Side-chain swaps in a nanobody against a Streptococcus suis DUF1642 domain-containing protein

The target is a DUF1642 domain-containing protein from Streptococcus suis, possibly a single domain of it: AWLDGYEVEQEQLYTVEIPNNGGTLILACINHAIKLVDGNKHLPGKFTKESIEYAGFDWALKWAKPAEVE

The starting nanobody, numbered sequentially along its chain: QVQLQESGGGLVQAGGSLRLSCAASGRSISRDAMGWFRQAPGKEREFVAAINWNGNPLYDADSVKGRFAISRDNAKNTVYLQMNSLKPEDTAVYYCAAFESASSSSPSDGKDYWGQGTQVTVSS

Modelled complex:
């Protein structure tokens, strides 16, 4: 019998952390929305590239870094 | 040719107010996120405030929260920074930036545009 021969590409998750004097700015999920917030007060969220773009933060993707899965 | 031109800087006493303007030419900013940054001598550039294309504020730094307000007038192709209750710590060159909305999956496809800066000096 054939085993599953397909590959499911897992979508890459990203954190967005913008360097800033005295810390970082980050994207986090607040009240079910992606928001730009102070990294000293919130933990960075992990988001797909598409969700970051959809939330209106495509301009911030230059600061995106691949996130560790799990 | 795209240009962002800041104006409205100058010397002001602590507690005073200034309004910075950033007029864009060469492209419409109506689809861009717009930001104000500042840089004091010997320091890294600091993000001050940002506003989305639709006029919703996206960010304001804790150091300026309650004192500075970003706004935009897309019909004039201009973004503003109202600065109230100024402190000597606000002394810096202030830069306007436009962040082009990327239409592809590549982060590098979106271009950033920066002004030349306007000096704000707050005397004690």
């Amino acid at each position: 019998a054939w085993l599953d021969g397909y590959e499911v590409e897992q979508e890459q998750l990203y954190t967005v952390e913008i360097p800033n004097n005295g810390g970082t700015l980050i994207l986090a999920c607040i009240n079910h929305a992606i928001k730009l917030v102070d990294g000293n007060k919130h933990l960075p969220g992990k988001f797909t590239k598409e969700s970051i773009e959809y939330a209106g933060f495509d301009w911030a993707l230059k600061w995106a870094k691949p996130a560790e899965v799990e | 040719q795209v240009q962002l031109q800041e104006s409205g800087g100058g010397l002001v006493q602590a507690g005073g107010s200034l309004r910075l303007s950033c007029a864009a030419s060469g492209r419409s900013i109506s689809r861009d996120a717009m930001g104000w940054f500042r840089q004091a001598p010997g320091k890294e550039r600091e993000f001050v405030a940002a506003i989305n294309w639709n006029g919703n504020p996206l960010y304001d730094a804790d150091s300026v929260k309650g004192r500075f307000a970003i706004s935009r007038d897309n019909a004039k192709n201009t973004v503003y920074l109202q600065m109230n209750s100024l402190k000597p710590e606000d002394t810096a060159v202030y830069y306007c930036a436009a962040f082009e909305s990327a239409s592809s999956s590549s982060p590098s496809d979106g271009k950033d545009y920066w002004g030349q800066g306007t000096q704000v000096t707050v005397s004690s």

All structures and binding outcomes here are predictions from modelled interfaces, not measurements.

The first candidate, p.Tyr59Gly/p.Phe99His/p.Ser101Lys, scores below the starting nanobody, which serves as the parent until a candidate outranks it. The swaps remove an aromatic ring from CDR2 and make CDR3 more polar. Neither design is placed reliably on the target, so contacts cannot explain the difference.

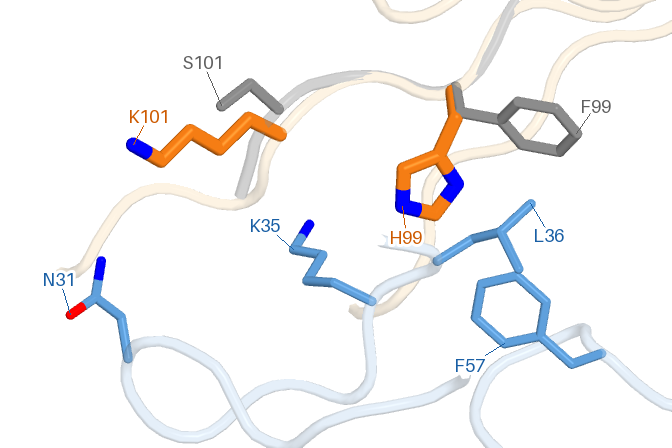
The p.Phe99His/p.Ser101Lys swaps near target Asn31, Lys35, Leu36 and Phe57, with the parent overlaid on the candidate's pose (old side chains gray, new ones orange, target residues blue). The close-ups each come from a single predicted structure, whose polar contacts are dashed; the description keeps to bonds found in a majority of the models.

With p.Phe99Tyr/p.Ala102Lys, predicted affinity falls. Both swaps lie in CDR3, adding a hydroxyl to the ring at 99 and a long, positively charged side chain at 102. The binding mode remains uncertain and offers no structural explanation.

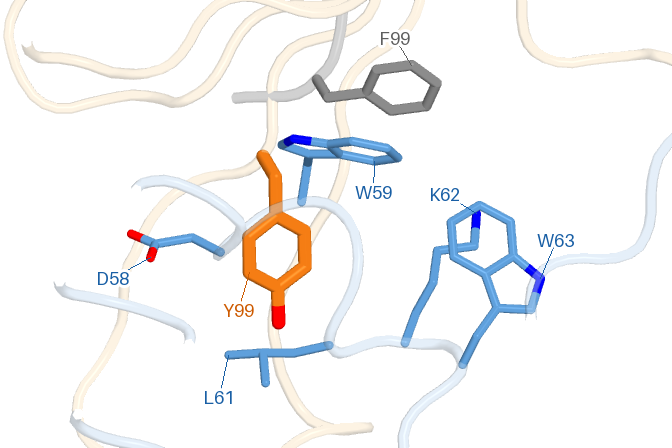
The p.Phe99Tyr swap with target Asp58, Trp59, Leu61, Lys62 and Trp63.

The candidate p.Tyr59Leu/p.Glu100Lys is less likely to bind than the parent, by the model. It exchanges the CDR2 aromatic for an aliphatic side chain and reverses a charge in CDR3, again without a dependable interface to interpret.

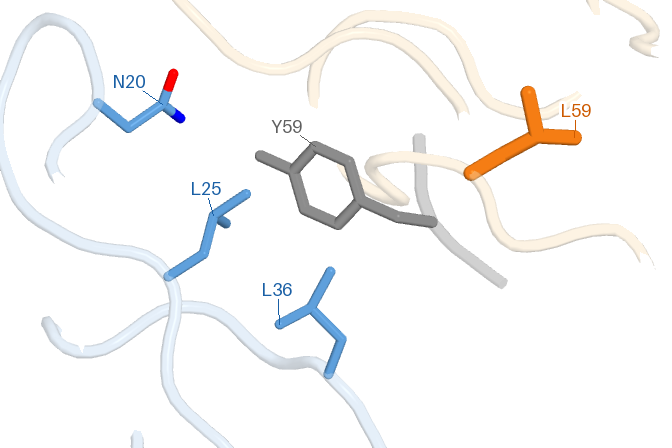
The p.Tyr59Leu swap with target Asn20, Leu25 and Leu36.

The pair p.Glu100Met/p.Ser108Trp is expected to enhance affinity. The nanobody now takes up a defined position, with Trp108 in CDR3 lying against target Tyr14, Lys49, Leu61 and Ala64. A broad indole ring suits this patch of aromatic and aliphatic surface, which a serine could hardly cover. Met100 makes no consistent contact, so Trp108 is the more obvious contributor, although removing the charge at 100 may also matter. Both swaps enter the parent.

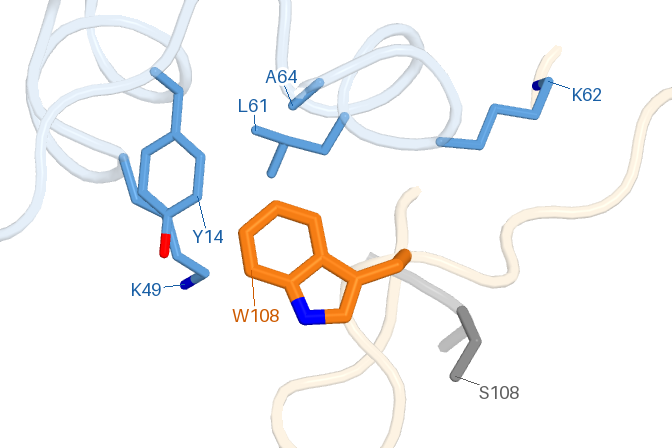
The p.Ser108Trp swap with target Tyr14, Lys49, Leu61, Lys62 and Ala64.

Against this new parent, p.Tyr59Leu/p.Gly110Leu lowers predicted affinity sharply. In the parent, Tyr59 of CDR2 rests on target Leu25 and Leu36, and Gly110 of CDR3 grazes target Lys62; the candidate has no well-defined placement. Leucine may cover the target's leucines less well than a flat ring, or a side chain at 110 may crowd the loop, but the effects cannot be separated.

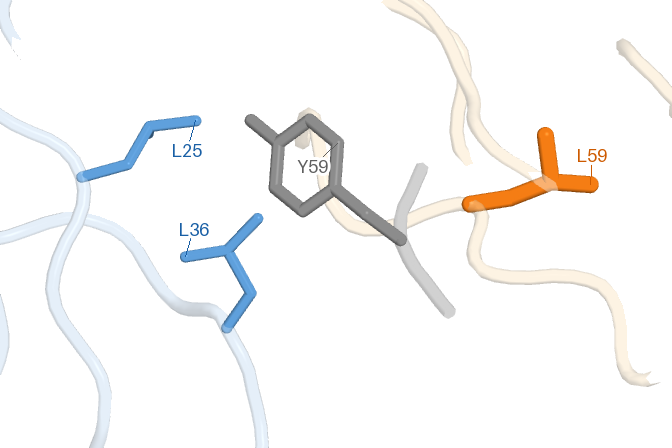
The p.Tyr59Leu swap overlaid on the parent's pose, with target Leu25 and Leu36.

On its own, p.Ala33Pro is expected to reduce affinity. The parent's Ala33, in CDR1, sits against target Trp59, and with proline the model no longer settles on an interface. Proline restricts the backbone and removes an amide hydrogen, which this particular parent may accommodate poorly.

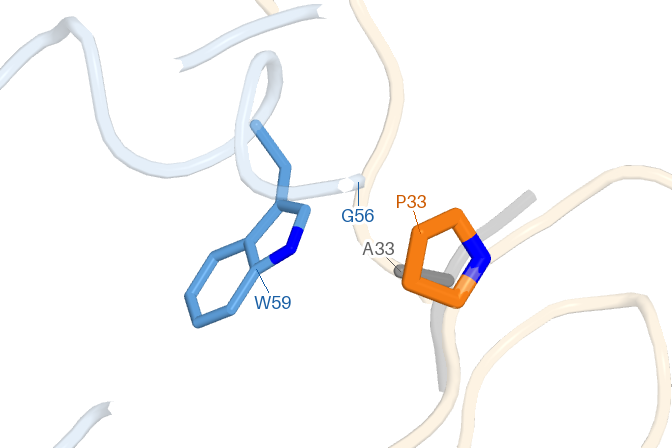
The p.Ala33Pro swap with target Gly56 and Trp59.

The candidate p.Ala33Tyr/p.Gly110Asp scores far below the parent. It enlarges small binder residues that lie beside target Trp59 and Lys62, respectively, and its placement becomes unreliable. Although an aspartate might seem a good partner for that lysine, there may be too little room for one or both new side chains.

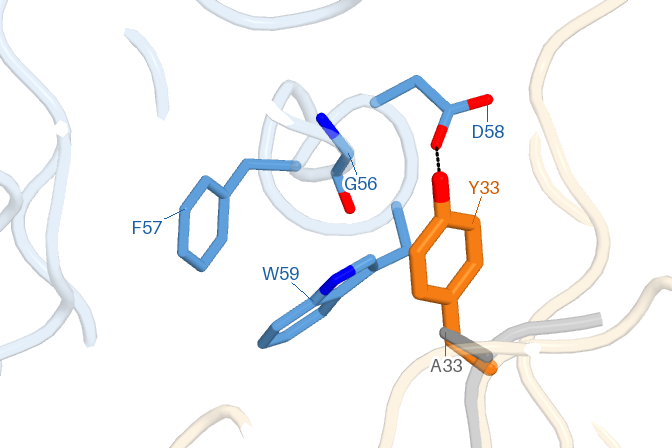
The p.Ala33Tyr swap with target Gly56, Phe57, Asp58 and Trp59.

Predicted affinity falls steeply with p.Leu58Met/p.Phe99Gln. In the parent, Leu58 of CDR2 contacts target Phe57 and Trp59, while Phe99 of CDR3 meets the same tryptophan. The candidate yields no trustworthy complex. A polar amide is plausibly a poor replacement for a ring on this aromatic surface, though the more flexible methionine may share the blame.

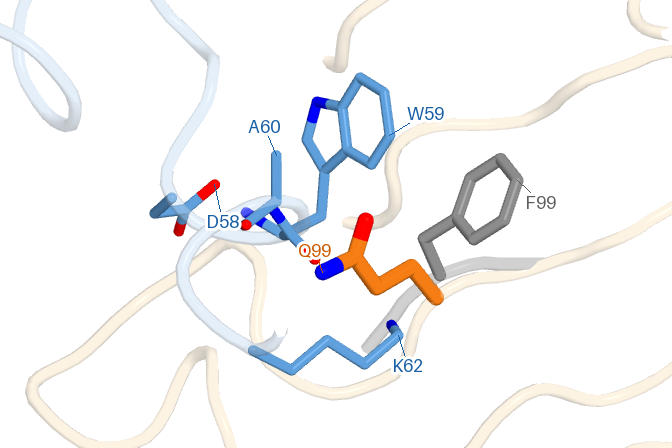
The p.Phe99Gln swap overlaid on the parent's pose, with target Asp58, Trp59, Ala60 and Lys62.

By the model, p.Ala33Pro/p.Leu58Gly makes binding less likely. Both original residues touch target Trp59, and binder Leu58 also reaches target Phe57. Glycine leaves no side chain to cover those rings, a possible cost that the candidate's uncertain geometry cannot confirm.

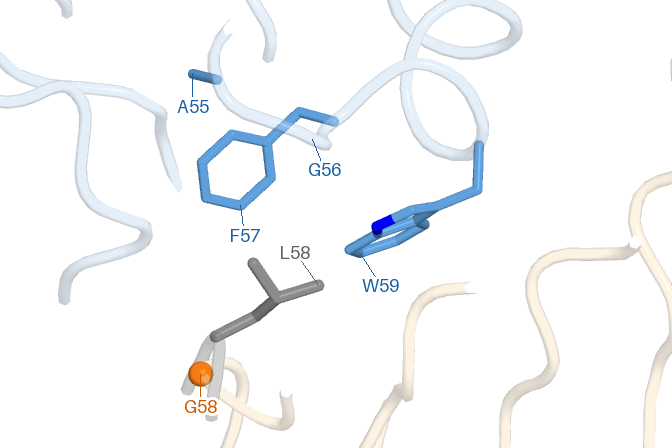
The p.Leu58Gly swap with target Ala55, Gly56, Phe57 and Trp59.

The triple swap p.Leu58Phe/p.Phe99Glu/p.Asp112Ser is expected to reduce affinity greatly. It adds bulk beside target Phe57, puts a charge where a ring meets target Trp59, and removes the CDR3 carboxylate that forms a salt bridge with target Lys62. Any of these could account for the loss of a defined binding mode.

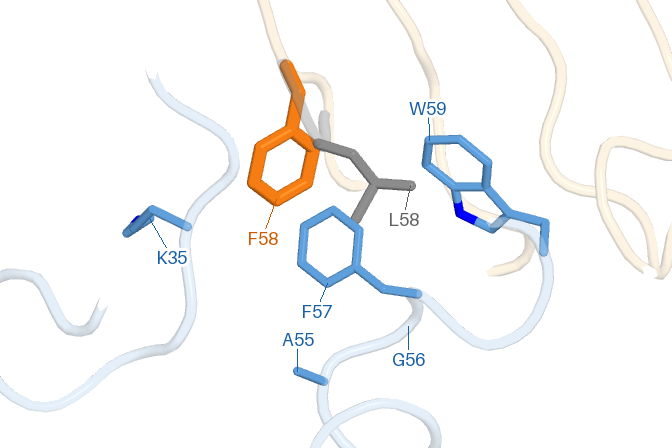
The p.Leu58Phe swap overlaid on the parent's pose, with target Lys35, Gly56, Phe57 and Trp59.

With p.Leu58Val, predicted affinity is essentially unchanged. The shorter valine keeps the contact with target Phe57 but no longer reaches target Trp59, while binder Asn52 gains a contact with target Gly56. A smaller branched hydrophobic residue thus appears tolerable here. The parent retains Leu58.

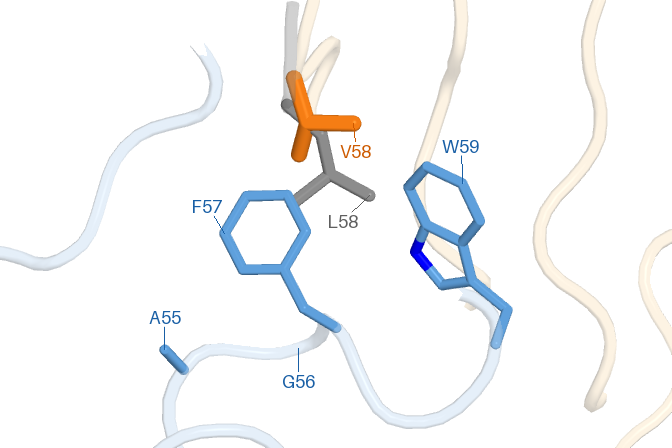
The p.Leu58Val swap with target Ala55, Gly56, Phe57 and Trp59.

The single swap p.Asp109Gly scores above the parent and is carried forward. Asp109 in CDR3 has no stable partner, whereas glycine lightly brushes target Asp58, Leu61 and Lys62. Contacts also shift along the loop: binder Ala102 settles against target Asp58 and hydrogen bonds to it through its backbone, and the backbone of binder Pro107 bonds to target Lys49. Binder Ser101 gives up its hydrogen bond to Asp58. Glycine probably lets the loop fit more closely, and may also relieve repulsion from the target's aspartate.

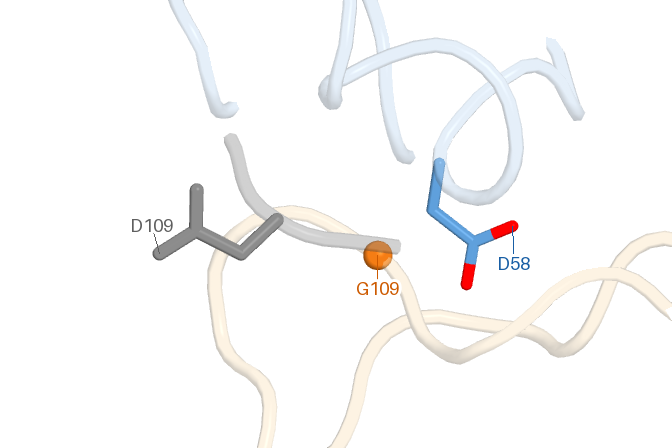
The p.Asp109Gly swap near target Asp58, with the parent overlaid on the candidate's pose.

The candidate p.Met100Glu/p.Trp108His is much less likely to bind, by the model. In the parent, Met100 skims target Trp59 and Lys62, and Trp108 covers the patch around target Tyr14 and Leu61 while sharing a main-chain hydrogen bond with target Lys62. No reliable interface remains after the swaps. The smaller, more polar histidine would likely cover less of that patch, and the restored glutamate may add to the penalty.

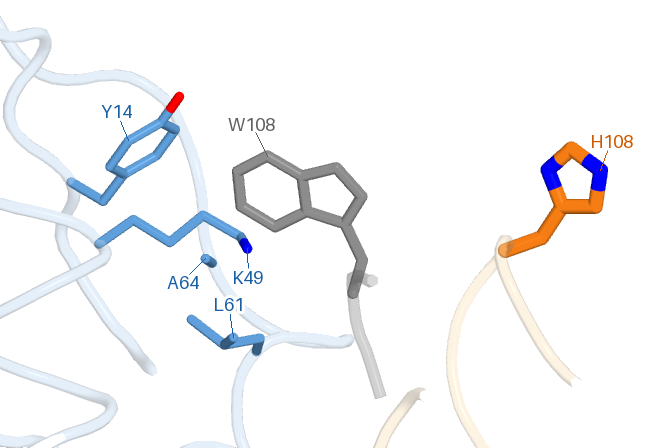
The p.Trp108His swap overlaid on the parent's pose, with target Tyr14, Lys49, Leu61 and Ala64.

With p.Phe99Leu/p.Ser101Arg, predicted affinity rises markedly, and both CDR3 swaps join the parent. Leu99 keeps the contact with target Trp59 but loses the one with target Trp63. Arg101, like the serine before it, only grazes target Asp58 and Trp59. Elsewhere in the binder, framework Phe47 now reaches target Trp59, while Asn52 loses a hydrogen bond to the backbone of target Gly56, Ala102 loses its bond to target Asp58, and Asp112 no longer lies snugly against target Lys62. These contacts do not readily explain so large a gain. Leucine may allow a better fit around the tryptophan, and arginine may complement the nearby negative charge, but neither is tested alone.

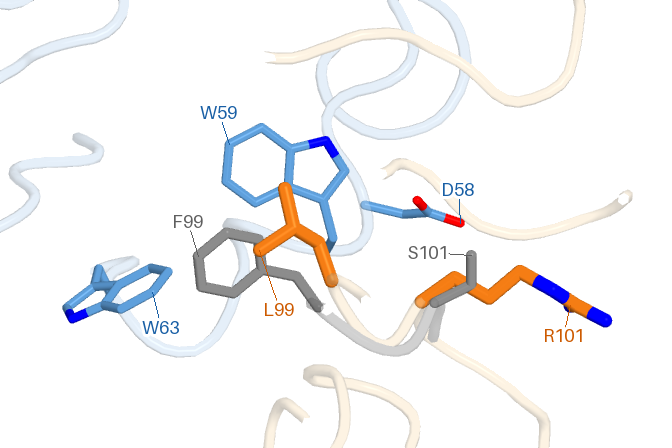
The p.Phe99Leu/p.Ser101Arg swaps with target Asp58, Trp59 and Trp63.

The combination p.Leu99Phe/p.Met100Glu/p.Trp108His scores far below the parent. It replaces the leucine on target Trp59, the methionine beside it and the indole on the target's Tyr14 patch, and the complex becomes poorly defined. Since the swaps at 100 and 108 also carry a large predicted penalty in the previous parent, this result says little about position 99.

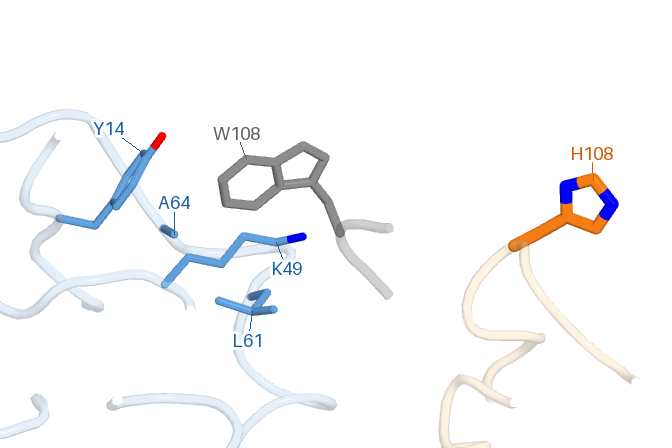
The p.Trp108His swap superposed on the parent's pose, beside target Tyr14, Lys49, Leu61 and Ala64.

The candidate p.Ala33Pro/p.Asn56Asp/p.Pro57Ile is expected to enhance affinity, and all three swaps are kept. Pro33 rests on target Trp59 as alanine does, and CDR2 positions 56 and 57 make no persistent contact before or after. Binder Leu58 gains a contact with target Gly56, and binder Arg101 now lies firmly against target Asp58. Because proline at 33 lowers predicted affinity on its own in an earlier parent, its effect may depend on its surroundings, or the CDR2 swaps may outweigh its cost by letting that loop adjust.

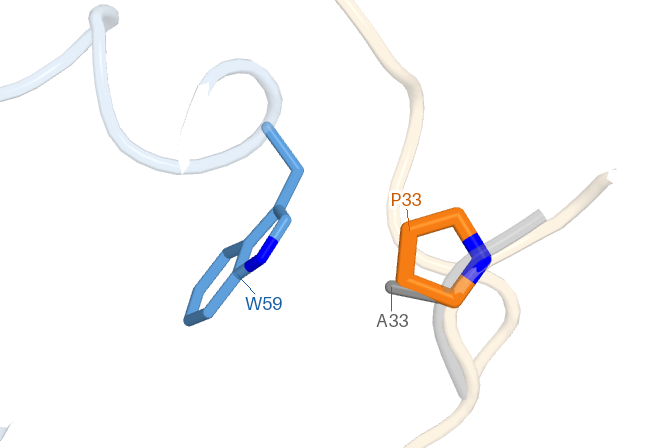
The p.Ala33Pro swap with target Trp59.

This candidate is the best design overall and scores far above the start. It carries p.Ala33Pro/p.Asn56Asp/p.Pro57Ile/p.Phe99Leu/p.Glu100Met/p.Ser101Arg/p.Ser108Trp/p.Asp109Gly.

Its sequence is: QVQLQESGGGLVQAGGSLRLSCAASGRSISRDPMGWFRQAPGKEREFVAAINWNGDILYDADSVKGRFAISRDNAKNTVYLQMNSLKPEDTAVYYCAALMRASSSSPWGGKDYWGQGTQVTVSS

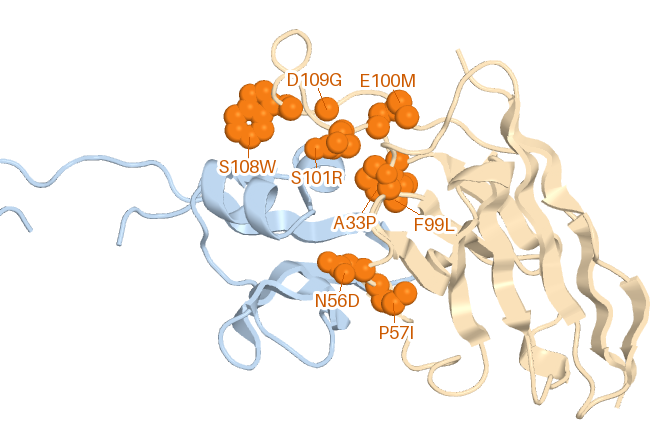
The final complex, with the target in pale blue, the binder in pale orange and side chains that differ from the start as orange spheres.

The predictions favor a binder that covers the target's hydrophobic patches with side chains of suitable size. Target Trp59 is surrounded by binder Pro33, Phe47, Leu58 and Leu99, with Leu58 extending to target Phe57. Binder Trp108 supplies a large aromatic surface for target Tyr14, Lys49, Leu61 and Ala64, and binder Tyr59 covers target Leu25 and Leu36. Around these patches, binder Arg101, Asp112 and Asp62 form salt bridges with target Asp58, Lys62 and Lys41, respectively, although Asp62 also lies near the like-charged target Asp38. The CDR3 backbone hydrogen bonds to target Lys49 and Lys62, and binder framework residues Glu44, Arg45 and Phe47 bond to the target's Asn20 to Gly22 segment.

On the binder, the predictions therefore favor a compact residue at 33, branched aliphatic residues at 58 and 99, tyrosine at 59, tryptophan at 108, glycines at 109 and 110, a positive charge at 101 and a negative one at 112. They disfavor aspartate at 109 and, on the weaker evidence of combined swaps, bulk at 33 or 110, polar residues at 99, charge at 100 and smaller side chains at 59 or 108.